Substitutions in a 68-residue minibinder against a YbgC/FadM family acyl-CoA thioesterase

The target was a YbgC/FadM family acyl-CoA thioesterase from Alphaproteobacteria; the sequence used may be one domain of the full protein. Enzymes of this family generally cleave the thioester bond of acyl-CoA molecules. All structures and outcomes below were computed with a structure prediction model, and none has been tested by experiment.

Target sequence: MPVRIYYEDTDLSGVVYHANYLRFMERGRSEYFRCAGIARLASLDGPEPTAWTLRKVALEYFRPARLDDLVTVRTRCIALTGARMVAEQAIHARGELLVQGQVEACIMTRKSVQRFPARNCGYPKS

Starting binder sequence: MRFLNNDEALYLIIKAMRKADDYIKEYENEEGRFRVTVELEDDGRVKVEVELDDGRVIKREFPFEELQ

Here is the predicted structure of the unmutated complex.
Amino acid sequence: MPVRIYYEDTDLSGVVYHANYLRFMERGRSEYFRCAGIARLASLDGPEPTAWTLRKVALEYFRPARLDDLVTVRTRCIALTGARMVAEQAIHARGELLVQGQVEACIMTRKSVQRFPARNCGYPKS
Amino acid sequence: MRFLNNDEALYLIIKAMRKADDYIKEYENEEGRFRVTVELEDDGRVKVEVELDDGRVIKREFPFEELQ
């Protein structure tokens, strides 16, 4: 999955801010599951909606992406058991590995989510 | 996890990484290599670990409430 780096992705140093790779990786996971036929992971239209919820990320940073780079996000699911998923993800540009890591997510149902106490998170309780 | 949707979890992870920015920016100069692990715990805390290429390991924990 290709991603062009724009100015908004970088900080004043001219490189991609290290947390922004998580946004690119999230898009990569969404495309991975879309191609596998799981297109409505966080849909609210069904009677029993499900959603992937991140639990853990472990990233290794080798080289930064820069403005105007065309990076490639690669995603491979390496474990899928019960309501748990682990994916390997890597970001390359110009044939070089920039960032790699693993993300762990849980599949949540509405019954599991309904117990979340909403307070000062700055989002609606849903 | 438990009791979090994906947007909430991603938000907490990003905010926790921002708490480590001083360590990462200080080291990010010429070397370029470091590891960051962020884990959302069942007890409502976020663990952040940064491993720098010079062997230093920085560990921090924050309650979800502090990352708002």

The site on the target combined a helix, contributing His18, Ala19, Leu22, Arg23 and Glu26, with a strand running from Trp52 to Tyr61. Phe62 and Met108 lay at its margins. Much of this surface is nonpolar, but Glu60, Lys56 and Arg55 add charge along the strand.

The starting binder met this site with two elements. Its first strand, residues 34 to 40, paired backbone to backbone with target residues Tyr61, Leu59, Val57 and Arg55. Its first helix set Ala9, Leu10, Ile13, Ile14 and Met17 against Leu54, Val57, Ala19 and Leu22. Binder Arg35 formed a salt bridge with target Glu60. This design was the first baseline, and each candidate was compared with the best design so far.

The first candidate carried glutamate 8 to lysine, methionine 17 to arginine and arginine 33 to alanine. Introduced into the baseline, the three substitutions produced a large predicted loss in binding, and the baseline stood. On the binder's helix, Met17 had rested against target His18, Ala19 and Leu22; Arg17 instead hydrogen-bonded to His18 and lay against Tyr61. Ala33, in the loop before the strand, lost the contact Arg33 had made with Phe62. Residue 8 touched nothing steadily in either form. The whole pose changed, possibly because a charged side chain suited the nonpolar Ala19 and Leu22 poorly.

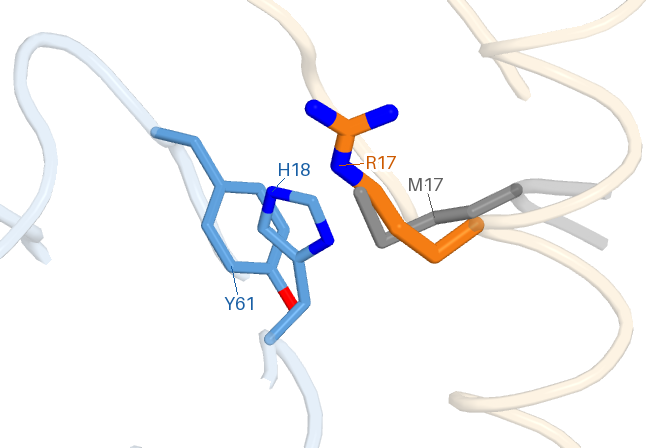
Methionine 17 to arginine near target His18 and Tyr61, with the old side chain in gray, the new one in orange and the target residues in blue, the old binder laid onto the new pose. Only one of the repeated predictions is pictured each time, with dashes for its possible hydrogen bonds; the discussion ignores those that don't recur across predictions.

The next candidate combined phenylalanine 3 to methionine, aspartate 21 to glutamine and valine 38 to aspartate. The binder bearing them was predicted to perform about like the baseline, which was kept. Met3, in the N-terminal loop, settled on target Met108, where Phe3 had made only marginal contacts. On the helix, Gln21 lost the hydrogen bonds Asp21 had made to Tyr17 and His18. Asp38, in the strand, kept the backbone pairing with Val57 but not the side-chain contact. Binder Ile13 and Ile14 both gained Leu22, while Ile13 lost Val57. These gains may have offset the losses.

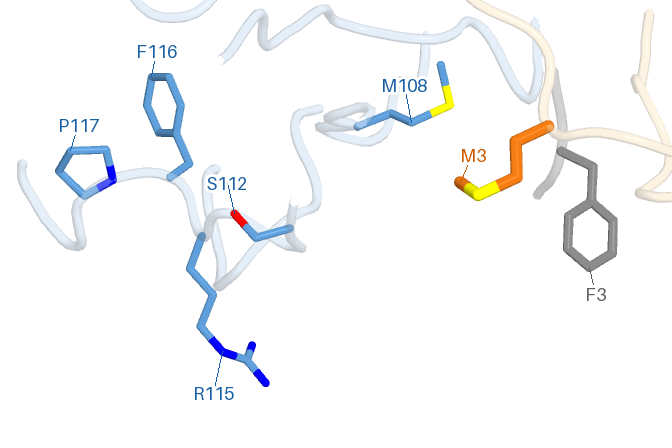
Phenylalanine 3 to methionine, near target Met108, Ser112, Arg115, Phe116 and Pro117.

Alanine 9 to leucine, leucine 10 to alanine and arginine 33 to glutamine were then tried together. The predicted grip of this variant on the target loosened, and the baseline was retained. Ala9 and Leu10, neighbors on the helix, had both rested on target Leu54. Neither replacement did: Leu9 only grazed Thr53 and Met108, and Ala10 only grazed Thr53. Gln33 kept the contact with Phe62. The pose shifted, and binder Leu4 lost its backbone hydrogen bond to Thr53. The smaller alanine at position 10 probably offered too little nonpolar surface to hold Leu54, although the effects of the three changes cannot be separated.

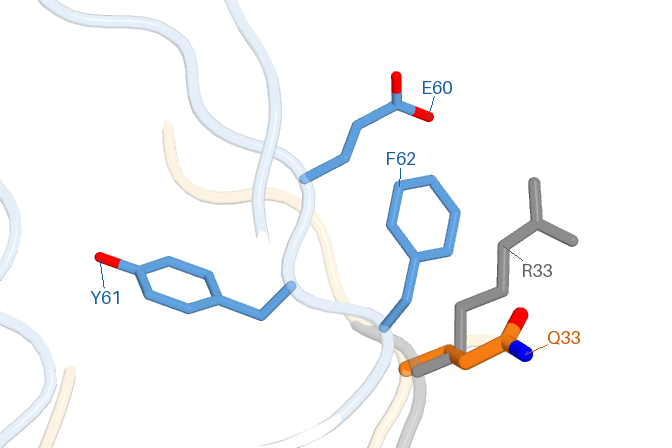
Arginine 33 to glutamine, near target Glu60, Tyr61 and Phe62.

Another candidate carried isoleucine 14 to valine, glutamate 39 to aspartate and leucine 40 to glutamate. With these swapped in, the binder ended up predicted to be much weaker, and the baseline stood. In the baseline, Ile14 lay against target Ala19 from the helix, Glu39 lay against Lys56, and Leu40 paired through its backbone with Arg55. The variant gave no placement reliable enough to read, so its contacts cannot explain the result or single out one of the three substitutions.

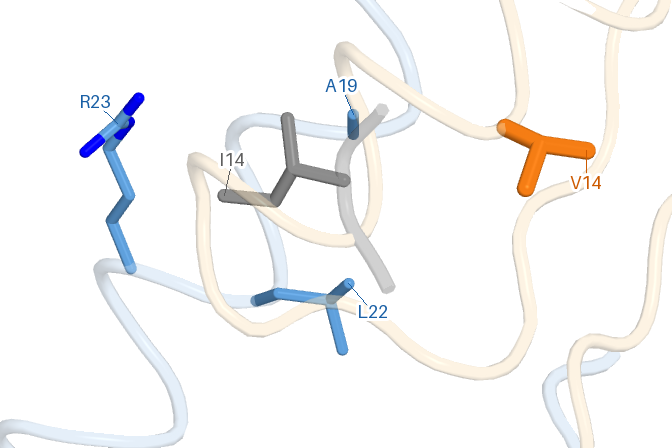
Isoleucine 14 to valine, near target Ala19, Leu22 and Arg23, with the variant laid onto the earlier design's pose.

The following candidate joined isoleucine 13 to methionine, arginine 33 to isoleucine and leucine 40 to valine. Introduced into the baseline, they produced a predicted gain in binding, and this design became the new baseline. On the helix, Met13 kept Leu54 and Val57 and added Leu22. Ile33 left Phe62 for His18 and Tyr61, and Val40 preserved the backbone pairing with Arg55. Some contacts were lost as the pose shifted, including that of binder Val38 with Val57. The longer, flexible methionine may have covered more of the nonpolar patch, but the gain belongs to the set.

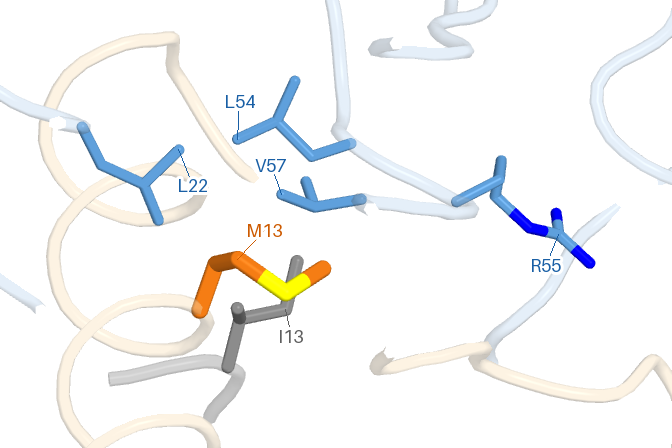
Isoleucine 13 to methionine, near target Leu22, Leu54, Arg55 and Val57.

Onto this baseline came asparagine 5 to arginine, alanine 20 to glycine and arginine 35 to asparagine. The binder bearing them was predicted to underperform the baseline by a wide margin, so none was kept. Asn5 and Ala20 had made only slight contacts, with Trp52 and His18. Arg35, in the strand, had held the salt bridge with target Glu60. No trustworthy pose emerged for the variant. A neutral asparagine cannot replace that salt bridge, which may be part of the reason, but the other two changes remain possible causes.

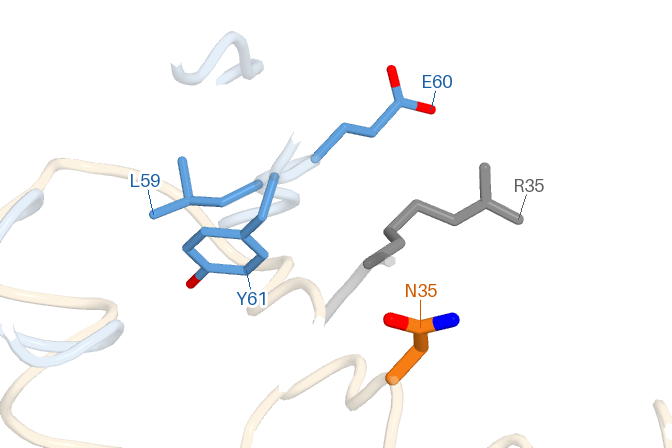
Arginine 35 to asparagine, near target Leu59, Glu60 and Tyr61, with the variant laid onto the earlier design's pose.

Methionine 13 to isoleucine and valine 40 to leucine restored two of the original residues while leaving Ile33 in place. The predicted grip of this variant loosened, and the baseline was unchanged. Ile13 kept Leu54 and Val57 but lost Leu22, whereas Leu40 held the same backbone pairing with Arg55. Binder Arg18 also came near target Arg23, setting like charges close together. The lost Leu22 contact may have contributed. The comparison favored Met13 and Val40 as a pair, without showing what either did alone.

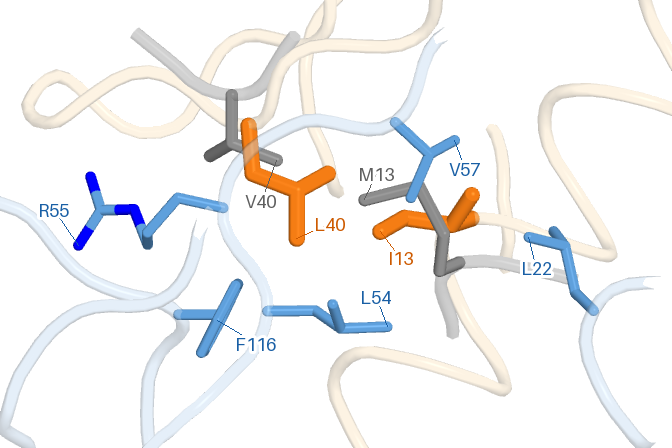
Methionine 13 to isoleucine and valine 40 to leucine, near target Leu22, Leu54, Arg55, Val57 and Phe116.

The next set was leucine 10 to phenylalanine, threonine 37 to glycine and glutamate 39 to glutamine. With these swapped in, the binder ended up predicted to be weaker, and the baseline was retained. Phe10 actually reached more of the target than Leu10, adding Arg23 and Leu54 to Leu22 and Glu26. Gly37, in the strand, nearly gave up the contact Thr37 had made with Ala58. Gln39 stayed against Lys56 but without glutamate's negative charge. Binder Ile14 also lost Arg23. The missing side chain at position 37 is one plausible cost among the three changes.

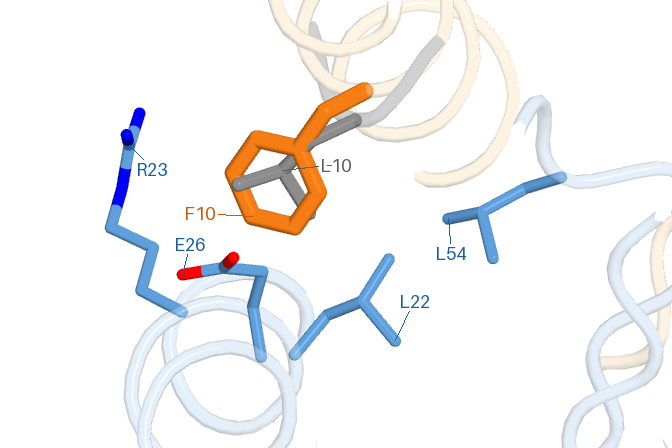
Leucine 10 to phenylalanine, near target Leu22, Arg23, Glu26 and Leu54.

Methionine 1 to serine and aspartate 43 to asparagine followed, both in loops. Introduced into the baseline, they produced a predicted gain in binding, and the pair was carried forward. Neither position made a steady contact with the target before or after the change, and nothing else at the interface was seen to move. The contacts therefore do not explain the gain.

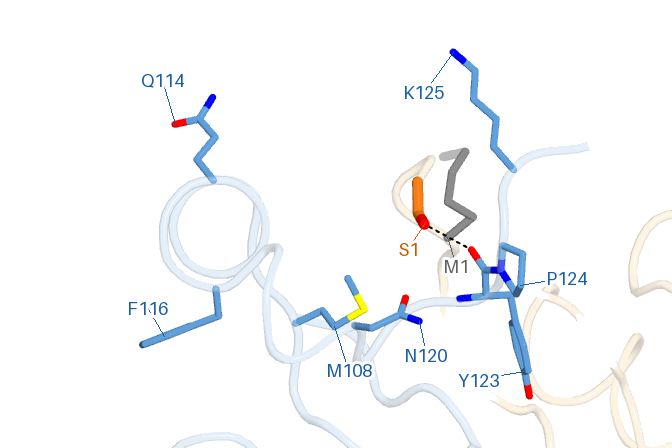
Methionine 1 to serine, near target Met108, Gln114, Phe116, Asn120, Tyr123, Pro124 and Lys125.

A further candidate held methionine 17 to isoleucine, phenylalanine 34 to lysine and aspartate 42 to glutamate. The binder bearing them was predicted to perform about like the baseline, which stayed in place. Met17 had touched Leu22 and Leu59; Ile17 touched His18, Ala19 and Leu22. Lys34 kept the backbone pairing with Tyr61 but lost the side-chain contacts with Glu60 and Phe62. Glu42 lost the salt bridge Asp42 had made with Arg55. As the pose shifted, binder Ala9 and Leu10 gained Leu54, while Asp21 lost its hydrogen bond to Tyr17. Gains on the helix may have balanced losses elsewhere.

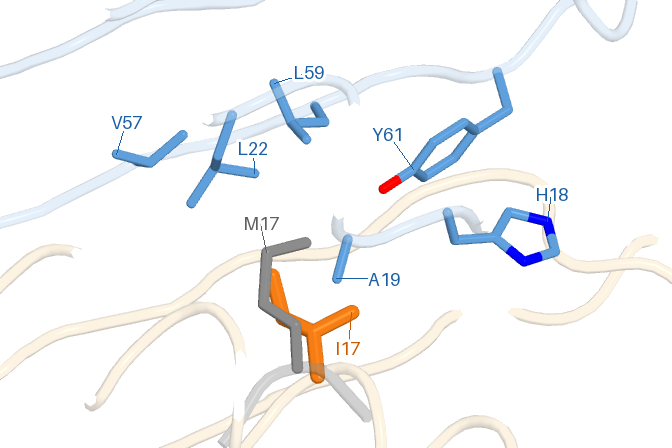
Methionine 17 to isoleucine, near target His18, Ala19, Leu22, Val57, Leu59 and Tyr61.

Phenylalanine 3 to glutamine and glutamate 41 to threonine were tried next. The predicted grip of this variant neither tightened nor loosened appreciably, and the baseline was kept. Phe3 had lain against target Ala51, Met108, Thr109 and Val113; Gln3 kept only Val113. Glu41, near the end of the strand, had merely brushed Arg55, and Thr41 had no steady contact. The aromatic contacts at this margin may therefore have added little to the predicted binding.

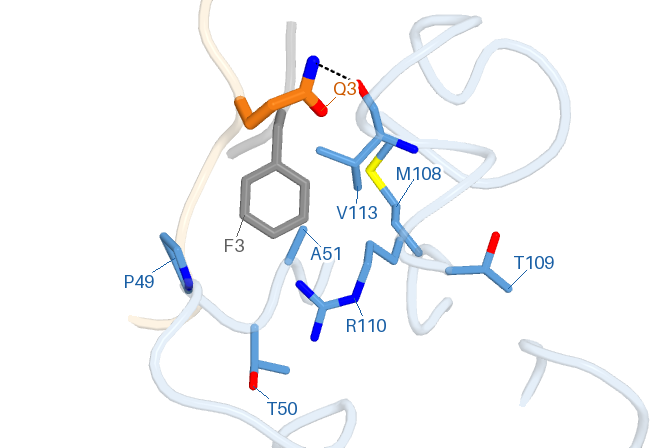
Phenylalanine 3 to glutamine, near target Pro49, Thr50, Ala51, Met108, Thr109, Arg110 and Val113.

Arginine 18 to asparagine, tyrosine 27 to histidine and threonine 37 to isoleucine formed another candidate. With these swapped in, the binder ended up predicted to be stronger, and it became the new baseline. Asn18 gave up Tyr17 for a slight contact with Ala19, and position 27 stayed clear of the target. In the strand, Ile37 kept Ala58 and added Lys56. The pose shifted, and the side chain of binder Asn6 now hydrogen-bonded to Glu26 and to the backbone of Leu54. Met13 lost Leu22. The larger nonpolar side chain at position 37 may have helped, but the three changes were not separated.

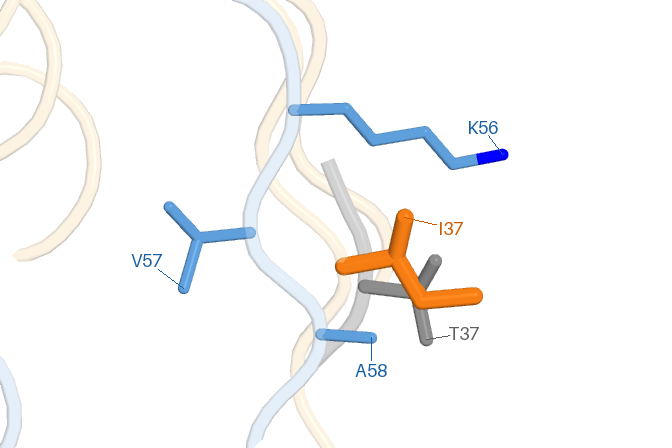
Threonine 37 to isoleucine, near target Lys56, Val57 and Ala58.

The candidate after that paired two tryptophans, isoleucine 14 to tryptophan and valine 38 to tryptophan, with glutamate 39 to aspartate. Introduced into the baseline, they produced a large predicted loss in binding and were dropped. Trp14 hydrogen-bonded to Asn20 but lost Leu22. Trp38 gained Leu22 and Leu59 and kept its backbone pairing with Val57. The shorter Asp39 lost Lys56. Binder Asn6 lost its bond to the Leu54 backbone, and Asp21 lost His18. The bulky tryptophans may have disturbed these neighbors, so that new contacts did not pay for old ones.

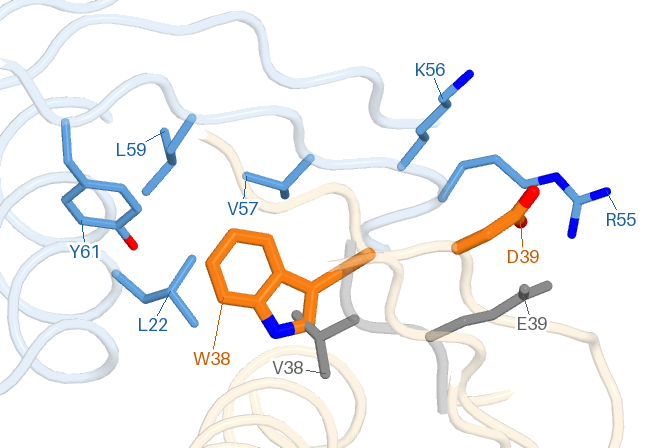
Valine 38 to tryptophan and glutamate 39 to aspartate, near target Leu22, Arg55, Lys56, Val57, Leu59 and Tyr61.

Asparagine 18 to serine, phenylalanine 34 to leucine and valine 38 to asparagine came next. The binder bearing them was predicted to underperform the baseline, which stood. Ser18 touched Ala19 as slightly as Asn18 had, and Leu34 kept the backbone pairing with Tyr61. Asn38 kept its pairing with Val57 but lost the side-chain contact. Elsewhere, Ile14 lost Ala19, Asp21 lost its hydrogen bond to His18, and Ile37 lost Lys56. A polar side chain facing Val57 may have contributed, though aspartate there had earlier been part of an even result.

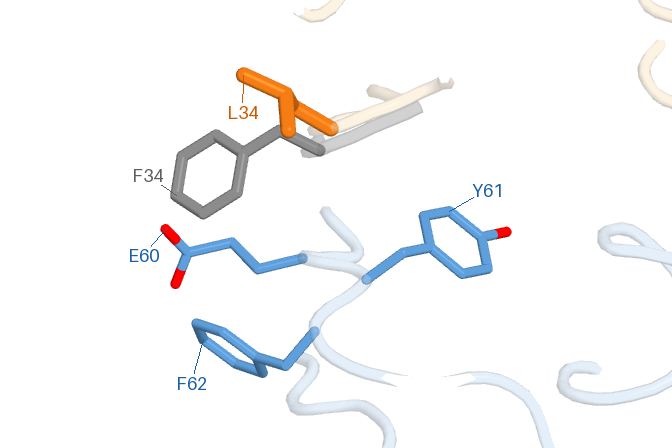
Phenylalanine 34 to leucine, near target Glu60, Tyr61 and Phe62.

Isoleucine 33 to methionine, arginine 35 to asparagine and glutamate 39 to asparagine were also combined. The predicted grip of this variant loosened greatly, and the baseline was retained. Met33 turned from His18 and Tyr61 to Phe62. Asn35 still touched Glu60 but without the salt bridge, and Asn39 still touched Lys56 but without a charge. Binder Val38 lost its side-chain contact with Val57, and Asn6 lost its bond to the Leu54 backbone. The missing charge at position 35 is a likely contributor, not an isolated cause.

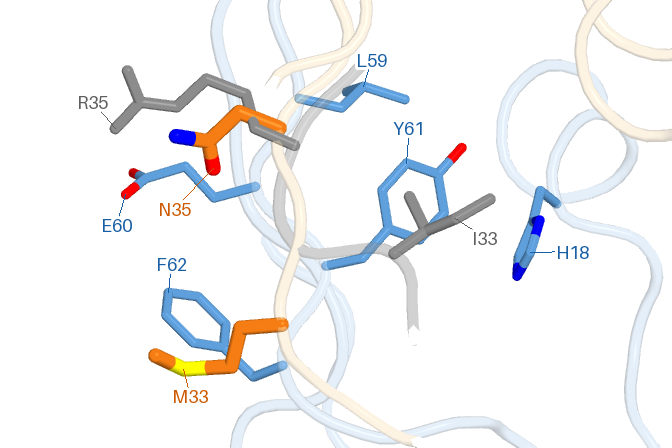
Arginine 35 to asparagine and isoleucine 33 to methionine, near target His18, Leu59, Glu60, Tyr61 and Phe62.

Asparagine 18 to glutamine, phenylalanine 34 to tyrosine and arginine 35 to aspartate made up one more candidate. With these swapped in, the binder ended up predicted to be weaker, and the baseline did not change. Gln18 gained Tyr17, and Tyr34 kept the backbone pairing with Tyr61. Asp35 remained beside Glu60, but the salt bridge was gone. Binder Ile14 also lost Ala19. Placing two negative charges side by side probably counted against this variant.

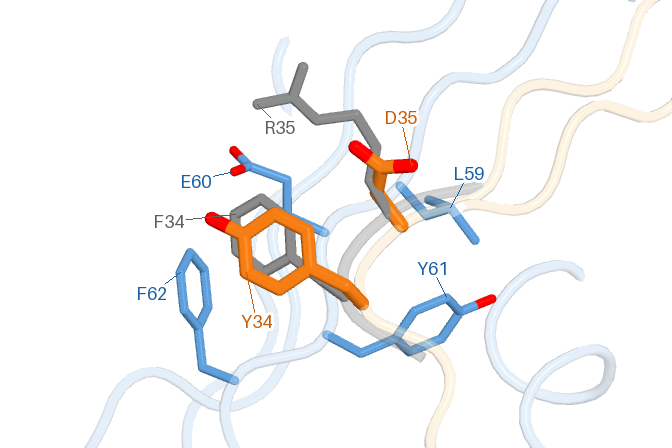
Phenylalanine 34 to tyrosine and arginine 35 to aspartate, near target Leu59, Glu60, Tyr61 and Phe62.

The best design was therefore the baseline set by asparagine 18, histidine 27 and isoleucine 37, which also carried Ser1, Met13, Ile33, Val40 and Asn43. Its predicted binding was far better than that of the starting binder, and its modelled interface was confident.

Final binder sequence: SRFLNNDEALYLMIKAMNKADDYIKEHENEEGIFRVIVEVEDNGRVKVEVELDDGRVIKREFPFEELQ

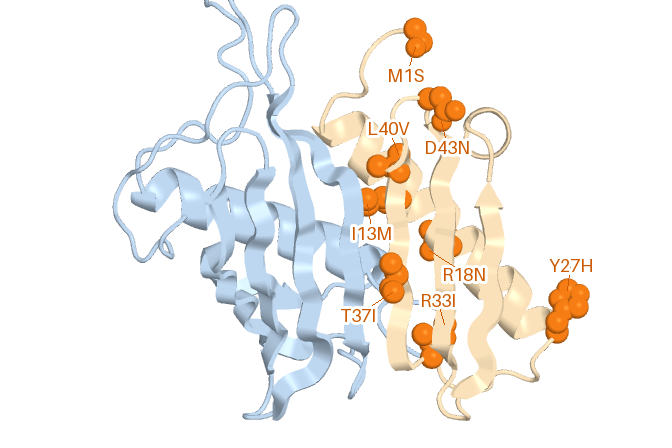
The whole final complex, with the target in pale blue, the binder in pale orange and the side chains that differ from the start shown as orange spheres.

Taken together, the predictions favor a binder that joins a nonpolar helix face to a paired strand. On the helix, positions 10, 13, 14 and 17 called for nonpolar side chains against Leu22, Leu54, Val57 and Ala19. Methionine was favored at 13 alongside Val40, and methionine or isoleucine served at 17, whereas arginine at 17 appeared in a large loss. Extra size was no guarantee: phenylalanine at 10 and tryptophan at 14 both sat in weaker candidates.

On the strand, backbone pairing with Tyr61, Leu59, Val57 and Arg55 ran through the final design, but it also persisted in weaker variants, so it was not sufficient alone. Position 35 called for a positive charge facing Glu60; every candidate without it was predicted to be weaker. Position 37 favored isoleucine over threonine or glycine, and position 33 favored isoleucine, both within sets of changes. Glutamate at 39, facing Lys56, is best kept, since each replacement fell in a weaker set. Valine at 38 is the safer choice, although aspartate was once tolerated. Position 3 appeared more forgiving. The predictions advise against putting charge into the helix's nonpolar patch, removing the positive charge opposite Glu60, or adding bulk that disturbs neighboring contacts.